Interviewer: The target is glutamyl-tRNA synthetase from Actinomycetes, possibly just one domain of it, and the binder is an antibody Fv with a heavy chain (H:) and a light chain (L:), each numbered sequentially as shown.
Target: MLDAALAALTSVTDWTAPLIEAALKDALIEGLALKPRKAFSPIRVAATGTTVSPPLFESLELLGRDRSMQRLRAARQLVGHA
Starting design: VH: QVQLQESGAEVMKPGASVKISCKATGYTFTEADIEWMKQRPGGGLEYIGEINPKKGTTYYNEKFKGKATFTADTSSNTAYMQLSSLTSEDSAVYYCARDYKLDTYWGQGTTLTVSS VL: DIELTQSPATLSVTPGDSVSLSCRASQSVSWALHWYQQKSHEPPRLLIKYASNLESGIPSRFSGSGSGTDFTLSINSVETEDFGMYFCGQDMIMPQTFGGGTKLEIK

Predicted complex (target, then binder):
């Protein structure tokens, strides 16, 4: 799930909340048939450190591409070898 | 066809514990999470939490931590919710539901009445 | 937790009327909002998923619209079997939460 999120976000051309949302929805909800609460919860934790935060996509926009991607990659590394 | 058969109505005294069962048929039990909901008379629904039957991993709504405990038995395709330290606030109908991709299926509900 | 506020609390209508039920979220849930119908002594029944997607087997007189914080369930030409409770529920942020419901009753 974090792998699919990272791949989708790499292709986002403009780092804006609507384009971030569209990329993640397409990859995780439509592509992996995941429920939104389950798809986005790990991304919230990775990006913001909590499961409850301001709207996720706006938070990723404000954080910026580089910091957002760095946090998601770090979280994947902690989970991905398992 | 999918069925979630919950255990029958319960009448309990304050301070007791109760275990409600949810037997699943008509699908592969380990491929979907089982969710639990509470509905008080005349009230809306509250999400209690869920269990992944394959891994045994759980999520509890903070409001129900220490109140509800989920288990699942993959040999009998049955999920369980135990409610502890019962009070009148626990009197409600409790639903289990299968939540899988595009489908949600609800059990028939278990009515719990807690009275002295 | 995301608070969902439904209005009105009660709608009294005559069969054949068209109605709209409102659900407002305390913060954006984007499109992850579902509508349920519940009749007495029955579990909830999913009508609309993801704001506007009609569930299989649900009559086309039901429709959903909205996004973000404001959502509407519409019933064109209410039929006698439509009376009961209607709930919205959000699936964007754990824990899932539900509205307090709108009762649709015969006038």
């Amino acid at each position: 799930m974090l792998d699919a999120a990272l791949a989708a976000l790499t292709s986002v051309t403009d780092w804006t909340a609507p384009l971030i949302e569209a990329a993640l929805k397409d990859a995780l909800i439509e592509g992996l048939a995941l429920k939104p609460r389950k798809a986005f919860s790990p991304i919230r934790v990775a990006a913001t450190g909590t499961t409850v935060s301001p709207p996720l996509f706006e938070s990723l926009e404000l954080l910026g591409r580089d910091r957002s991607m760095q946090r998601l990659r770090a979280a994947r590394q902690l989970v991905g070898h398992a | 066809q999918v069925q979630l058969q919950e255990s029958g109505a319960e009448v309990m005294k304050p301070g007791a514990s109760v275990k409600i069962s949810c037997k699943a048929t008509g699908y592969t039990f380990t491929e979907a999470d089982i969710e639990w909901m509470k509905q008080r008379p005349g009230g809306g629904l509250e999400y209690i939490g869920e269990i992944n039957p394959k891994k045994g991993t759980t999520y509890y709504n903070e409001k129900f931590k220490g109140k509800a405990t989920f288990t699942a038995d993959t040999s009998s395709n049955t999920a369980y919710m135990q409610l502890s330290s019962l009070t009148s606030e626990d009197s409600a109908v409790y639903y289990c539901a299968r939540d899988y991709k595009l489908d949600t299926y609800w059990g028939q509900g278990t009515t719990l009445t807690v009275s002295s | 937790d995301i608070e969902l506020t439904q209005s009105p609390a009660t709608l009294s209508v005559t069969p054949g009327d068209s109605v709209s039920l409102s659900c407002r979220a305390s913060q954006s849930v984007s499109w992850a909002l579902h509508w349920y119908q519940q009749k007495s002594h029955e579990p909830p029944r999913l009508l609309i998923k993801y704001a506007s997607n009609l569930e299989s087997g649900i009559p086309s007189r039901f429709s959903g619209s909205g996004s973000g914080t404001d959502f509407t369930l519409s019933i064109n030409s209410v039929e006698t079997e439509d009376f009961g409770m209607y709930f919205c529920g959000q699936d964007m942020i754990m824990p899932q939460t539900f509205g307090g419901g709108t009762k649709l009753e015969i006038k």
Every structure and binding outcome discussed here comes from a computer model's prediction, not from a measurement.
Begin with phenylalanine in place of L:Met94, in the third light-chain loop, CDR-L3. Would that variant be a stronger or a weaker candidate for binding the target?

Designer: Stronger, the model predicts, so it becomes the incumbent. L:Met94 rests against the target's Arg37 alone. L:Phe94 covers Arg37 and also reaches the target's Lys38 and Ser41. The likely reason is size: a broad aromatic ring can cover more of this surface than methionine does.

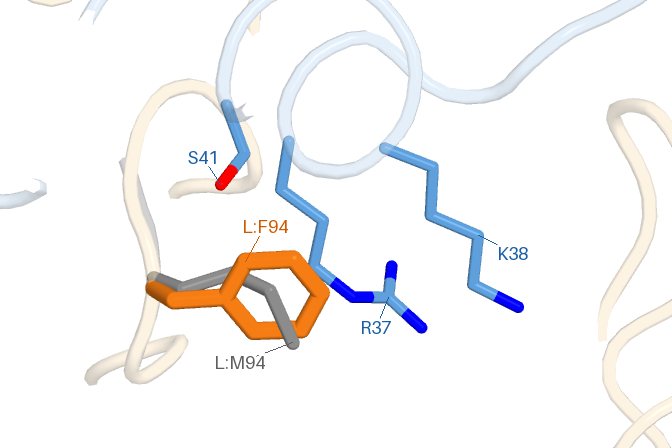
Phenylalanine in place of L:Met94, near the target's Arg37, Lys38 and Ser41, with the old side chain in gray, the new one in orange and the target in blue. Throughout, dashed lines are the polar contacts of just the one model drawn; the description keeps to bonds found in a majority of the models.

Interviewer: Next door is L:Ile93. True or false: relative to the incumbent, methionine in place of L:Ile93 would favor binding to the target.

Designer: True, according to the prediction, and the mutation is carried forward. L:Ile93 touches only the target's Arg44. L:Met93 keeps that contact and adds Val52 and Ser53, in a loop of the target. Methionine's longer, flexible side chain probably lets it reach both places.

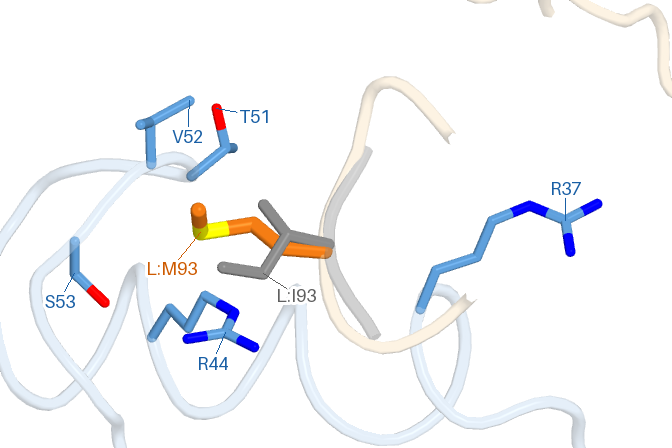
Methionine in place of L:Ile93, with the target's Arg37, Arg44, Thr51, Val52 and Ser53.

Interviewer: Staying in CDR-L3, true or false: compared with the incumbent, phenylalanine in place of L:Met92 changes binding to the target very little.

Designer: False; binding is predicted to deteriorate, so L:Met92 stays. Methionine sits against the target's Phe40, while its backbone hydrogen-bonds to Arg44. L:Phe92 keeps Phe40 and gains Phe57, but that backbone bond disappears. In CDR-L1, L:Ser30 picks up a hydrogen bond to Glu21, while L:Gln27 loses one to the backbone of Ser53. The extra aromatic contact apparently doesn't repay the lost polar ones.

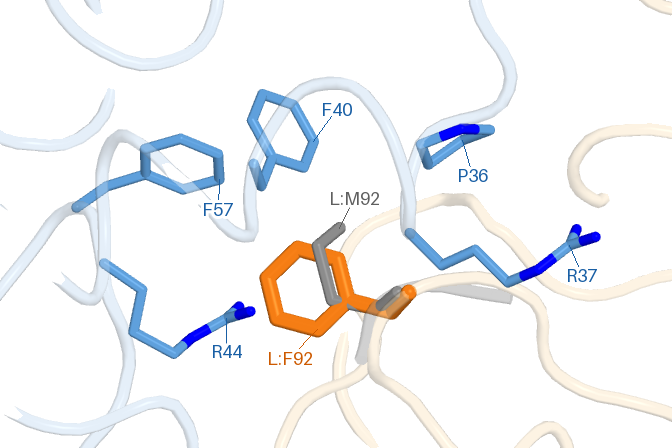
Phenylalanine in place of L:Met92, with the target's Pro36, Arg37, Phe40, Arg44 and Phe57.

Interviewer: Now methionine in place of L:Phe94, which restores the original residue while L:Met93 stays. I'm worried it might wreck binding. Should I be?

Designer: Somewhat: binding is predicted to worsen, though not drastically, and L:Phe94 remains. The methionine still covers the target's Arg37 and Lys38 but loses Ser41. Across the interface, the backbones of H:Lys101 and H:Asp103 also lose their hydrogen bonds to Lys35. Methionine probably fills this spot less completely than the aromatic ring.

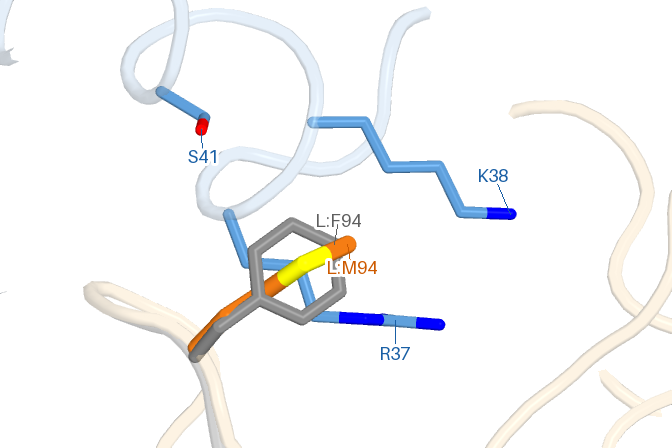
Methionine in place of L:Phe94, with the target's Arg37, Lys38 and Ser41.

Interviewer: And proline in place of L:Phe94: a stronger or a weaker candidate?

Designer: Much weaker, by the model's estimate, so it is dropped. Of the contacts with Arg37, Lys38 and Ser41, only a faint touch on Arg37 survives. The same two heavy-chain backbone bonds to Lys35 vanish, as does the contact between L:Ser28 and the target's Pro55. Proline is small and rigid, which likely leaves this surface uncovered.

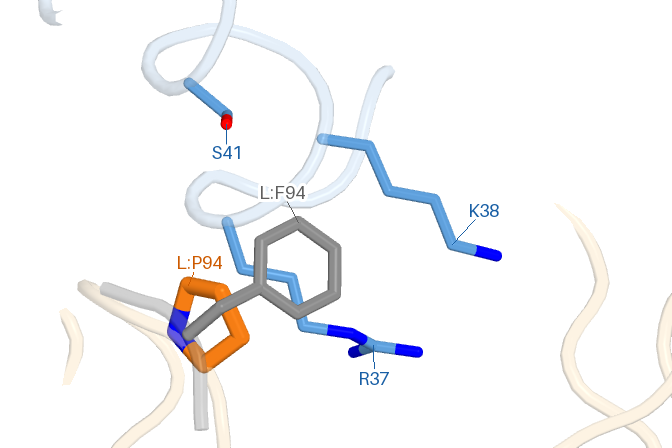
Proline in place of L:Phe94, with the target's Arg37, Lys38 and Ser41.

Interviewer: Over to the heavy chain's third loop, CDR-H3. True or false: relative to the incumbent, arginine in place of H:Lys101 would favor binding.

Designer: False; binding is predicted to be about the same, and the incumbent stands. Either side chain lies against the target's Ala33, and either residue's backbone hydrogen-bonds to Lys35. Both side chains are long and positively charged, so the swap presumably changes little that matters here.

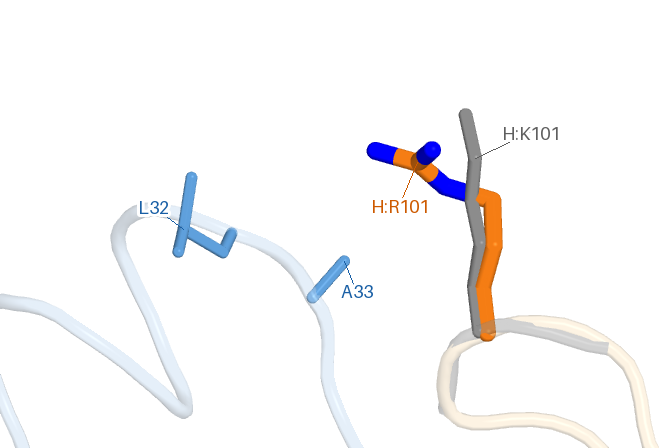
Arginine in place of H:Lys101, with the target's Leu32 and Ala33.

Interviewer: In CDR-H1, true or false: methionine in place of H:Glu35 changes binding very little.

Designer: True, as far as the model can tell, and the incumbent is kept. That may surprise, because H:Glu35 forms a salt bridge with the target's Arg37 and methionine only grazes it. A plausible reason is redundancy: H:Glu50, H:Asp99 and L:Asp91 also offer negative charge to Arg37 in this incumbent.

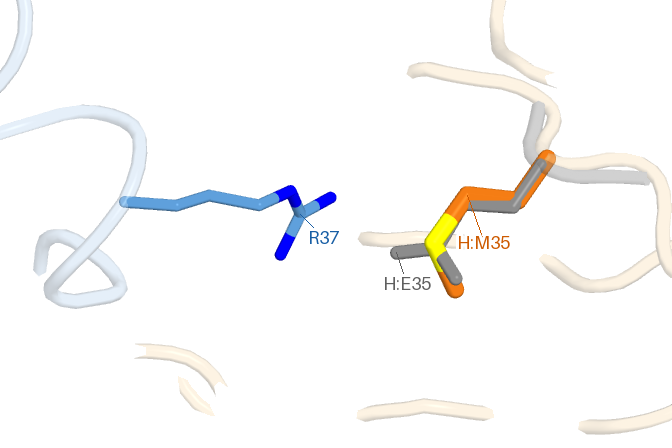
Methionine in place of H:Glu35, with the target's Arg37.

Interviewer: Back in CDR-L3, I'm worried aspartate in place of L:Gln96 might wreck binding. Should I be?

Designer: Yes, binding is predicted to fall sharply, so L:Gln96 stays. The glutamine simply lies against the target's Arg37, whereas L:Asp96 forms salt bridges with both Lys35 and Arg37. Yet H:Asp99 loses its salt bridge with Arg37, and the backbones of H:Lys101 and H:Asp103 let go of Lys35. Another acid seems to compete with charges already in place rather than add to them.

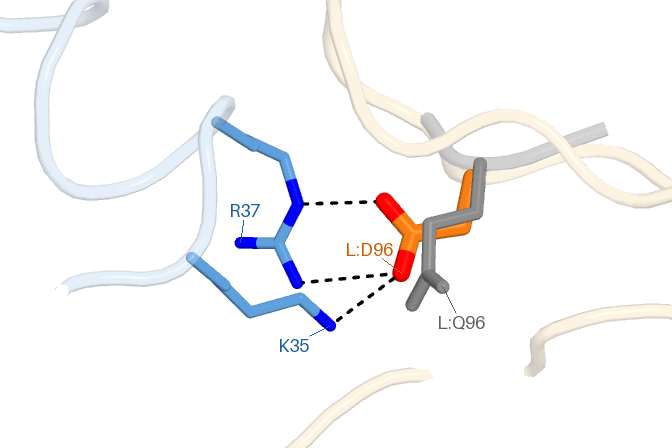
Aspartate in place of L:Gln96, with the target's Lys35 and Arg37.

Interviewer: Would phenylalanine in place of H:Tyr100, in CDR-H3, make a stronger or a weaker candidate?

Designer: Neither; the two are predicted to be roughly equivalent, and H:Tyr100 stays. Both residues make only slight contact with the target's Lys35. The mutation removes just a hydroxyl group, which evidently has no important role in the modelled interface.

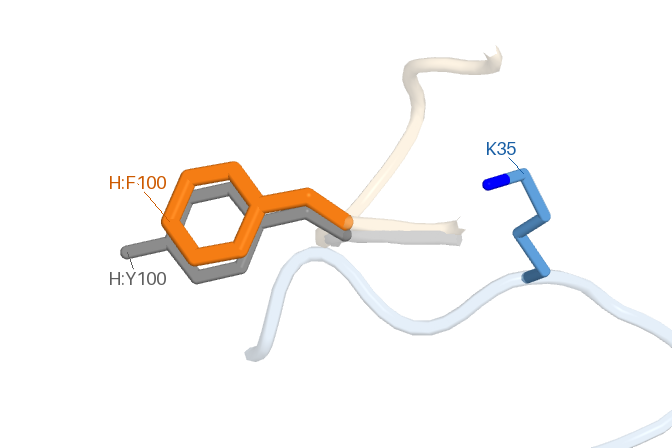
Phenylalanine in place of H:Tyr100, with the target's Lys35.

Interviewer: Next, two mutations together: serine in place of H:Asp99, in CDR-H3, and phenylalanine in place of L:Tyr50, in CDR-L2. True or false: the pair would favor binding.

Designer: True, on the prediction, and both join the incumbent. H:Asp99 has salt bridges with the target's Lys35, Arg37 and Lys38; H:Ser99 replaces them with hydrogen bonds to Lys35 and Lys38. L:Tyr50 touches Pro36, while L:Phe50 touches Pro36 and Ile29. H:Thr104 loses a hydrogen bond to Lys35. The greasier ring may suit Ile29 and Pro36, but the pair is tested only together, so neither mutation can claim the gain.

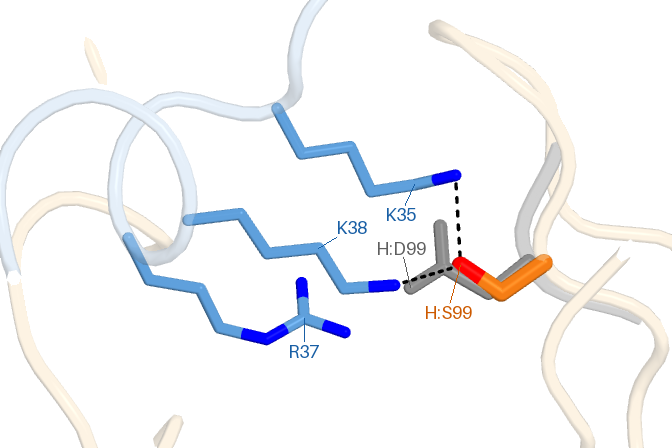
Serine in place of H:Asp99, with the target's Lys35, Arg37 and Lys38.

Interviewer: In CDR-L1, true or false: glycine in place of L:Ser30 changes binding very little.

Designer: False; binding is predicted to weaken, and L:Ser30 stays. The serine only brushes the target's Glu21 and Phe57, and glycine keeps just the touch on Glu21. So small a loss doesn't really explain the result. Glycine's extra flexibility might loosen the loop, but the contacts cannot show that.

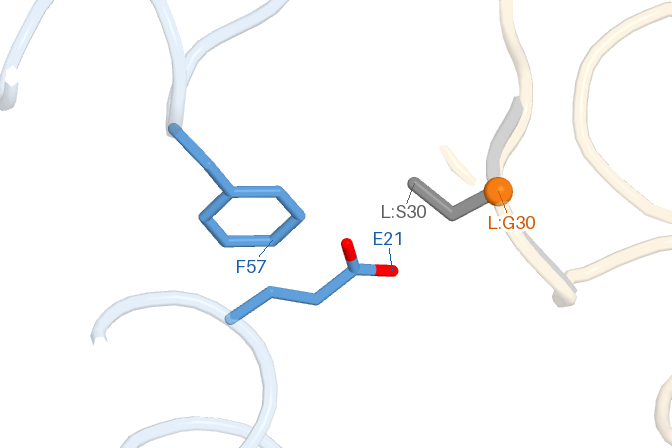
Glycine in place of L:Ser30, with the target's Glu21 and Phe57.

Interviewer: I'm worried proline in place of H:Ser99 might wreck binding. Should I be?

Designer: Yes, a large loss is predicted, and the serine is retained. Its hydrogen bonds to the target's Lys35 and Lys38 give way to simple contact with Lys35. H:Thr104 regains a bond to Lys35, but the backbones of H:Lys101 and H:Asp103 lose theirs, and H:Leu102 leaves Leu34. Proline's side chain cannot hydrogen-bond, and its rigidity may disturb the loop.

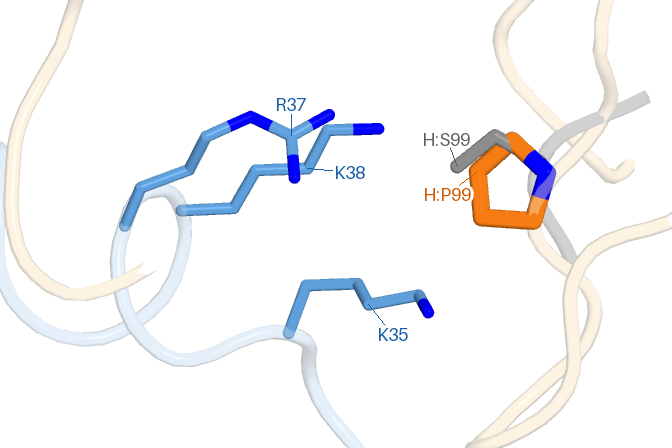
Proline in place of H:Ser99, with the target's Lys35, Arg37 and Lys38.

Interviewer: What about arginine in place of H:Glu50, in CDR-H2: stronger or weaker?

Designer: Far weaker, the model suggests, so H:Glu50 stays. The glutamate has salt bridges with the target's Arg37 and Lys38. With arginine, the model cannot settle on a reliable bound arrangement, so there are no new contacts to read. The likely culprit is charge: a positive side chain would face two positive residues.

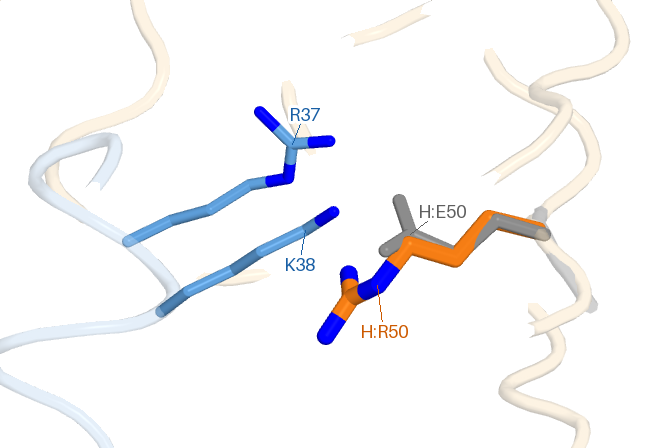
Arginine in place of H:Glu50, laid onto the earlier design's pose, with the target's Arg37 and Lys38.

Interviewer: True or false: leucine in place of L:Asp91, in CDR-L3, would favor binding.

Designer: False; it is predicted to disfavor binding strongly, and the aspartate remains. L:Asp91 joins the target's Arg37 through a salt bridge and a backbone-to-backbone hydrogen bond. L:Leu91 keeps the backbone bond but loses the salt bridge, resting on Pro36 instead, and H:Ser99 loses its bond to Lys38. Leucine has no charge to offer Arg37, which probably matters most.

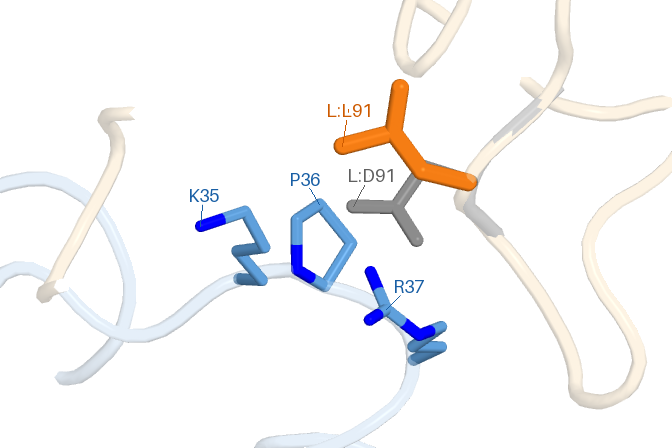
Leucine in place of L:Asp91, with the target's Lys35, Pro36 and Arg37.

Interviewer: Return to L:Phe94. True or false: leucine there changes binding very little.

Designer: False; binding is predicted to deteriorate, and phenylalanine holds its place. L:Leu94 touches the target's Arg37 but not Lys38 or Ser41. It is greasy too, but smaller and not aromatic, so it probably covers less of this patch.

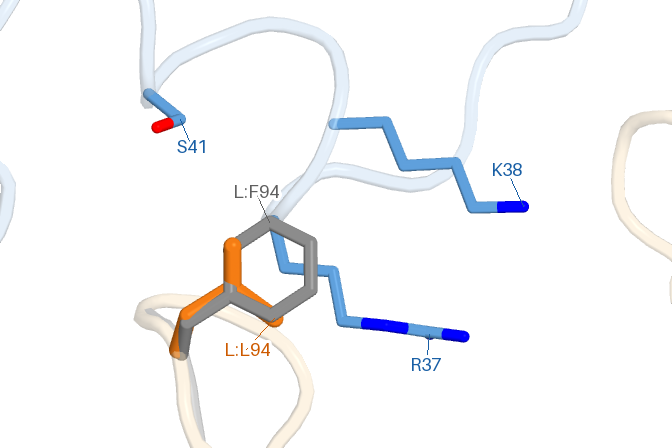
Leucine in place of L:Phe94, with the target's Arg37, Lys38 and Ser41.

Interviewer: So which design stands as the overall best?

Designer: The one carrying H:Ser99, L:Phe50, L:Met93 and L:Phe94, predicted to bind far better than the start.
Final design: VH: QVQLQESGAEVMKPGASVKISCKATGYTFTEADIEWMKQRPGGGLEYIGEINPKKGTTYYNEKFKGKATFTADTSSNTAYMQLSSLTSEDSAVYYCARSYKLDTYWGQGTTLTVSS VL: DIELTQSPATLSVTPGDSVSLSCRASQSVSWALHWYQQKSHEPPRLLIKFASNLESGIPSRFSGSGSGTDFTLSINSVETEDFGMYFCGQDMMFPQTFGGGTKLEIK

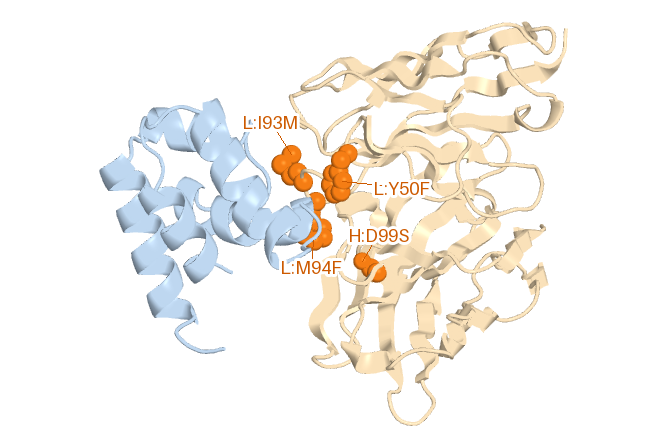
The whole final complex, with the target in pale blue, the binder in pale orange and the side chains that differ from the start as orange spheres.

Interviewer: What does this target want from a binder?

Designer: The predictions favor negative charge in selected places, facing the target's Arg37 and Lys38. H:Glu50 and L:Asp91 look essential among the changes tried: reversing the first charge or removing the second is costly. More acid isn't automatically better, since aspartate at L:96 is predicted to hurt where glutamine serves. H:Glu35 seems dispensable, though it is tested only while H:Asp99 is present.

Around that charged center, side chains need the right shape. L:94 favors phenylalanine over methionine, leucine and especially proline. L:93 favors methionine over isoleucine, and L:92 favors methionine over phenylalanine. L:30 prefers serine to glycine, for reasons the contacts leave unclear.

At H:99, serine works and proline should be avoided. Whether serine beats aspartate there, or phenylalanine beats tyrosine at L:50, remains open, because those mutations arrive together. H:Lys101 and H:Tyr100 tolerate their close relatives. L:Trp31, which touches the target's Lys25, Ile29, Pro36 and Phe40, and H:Asp33, which pairs with Lys38, look useful in the model, but neither is ever varied.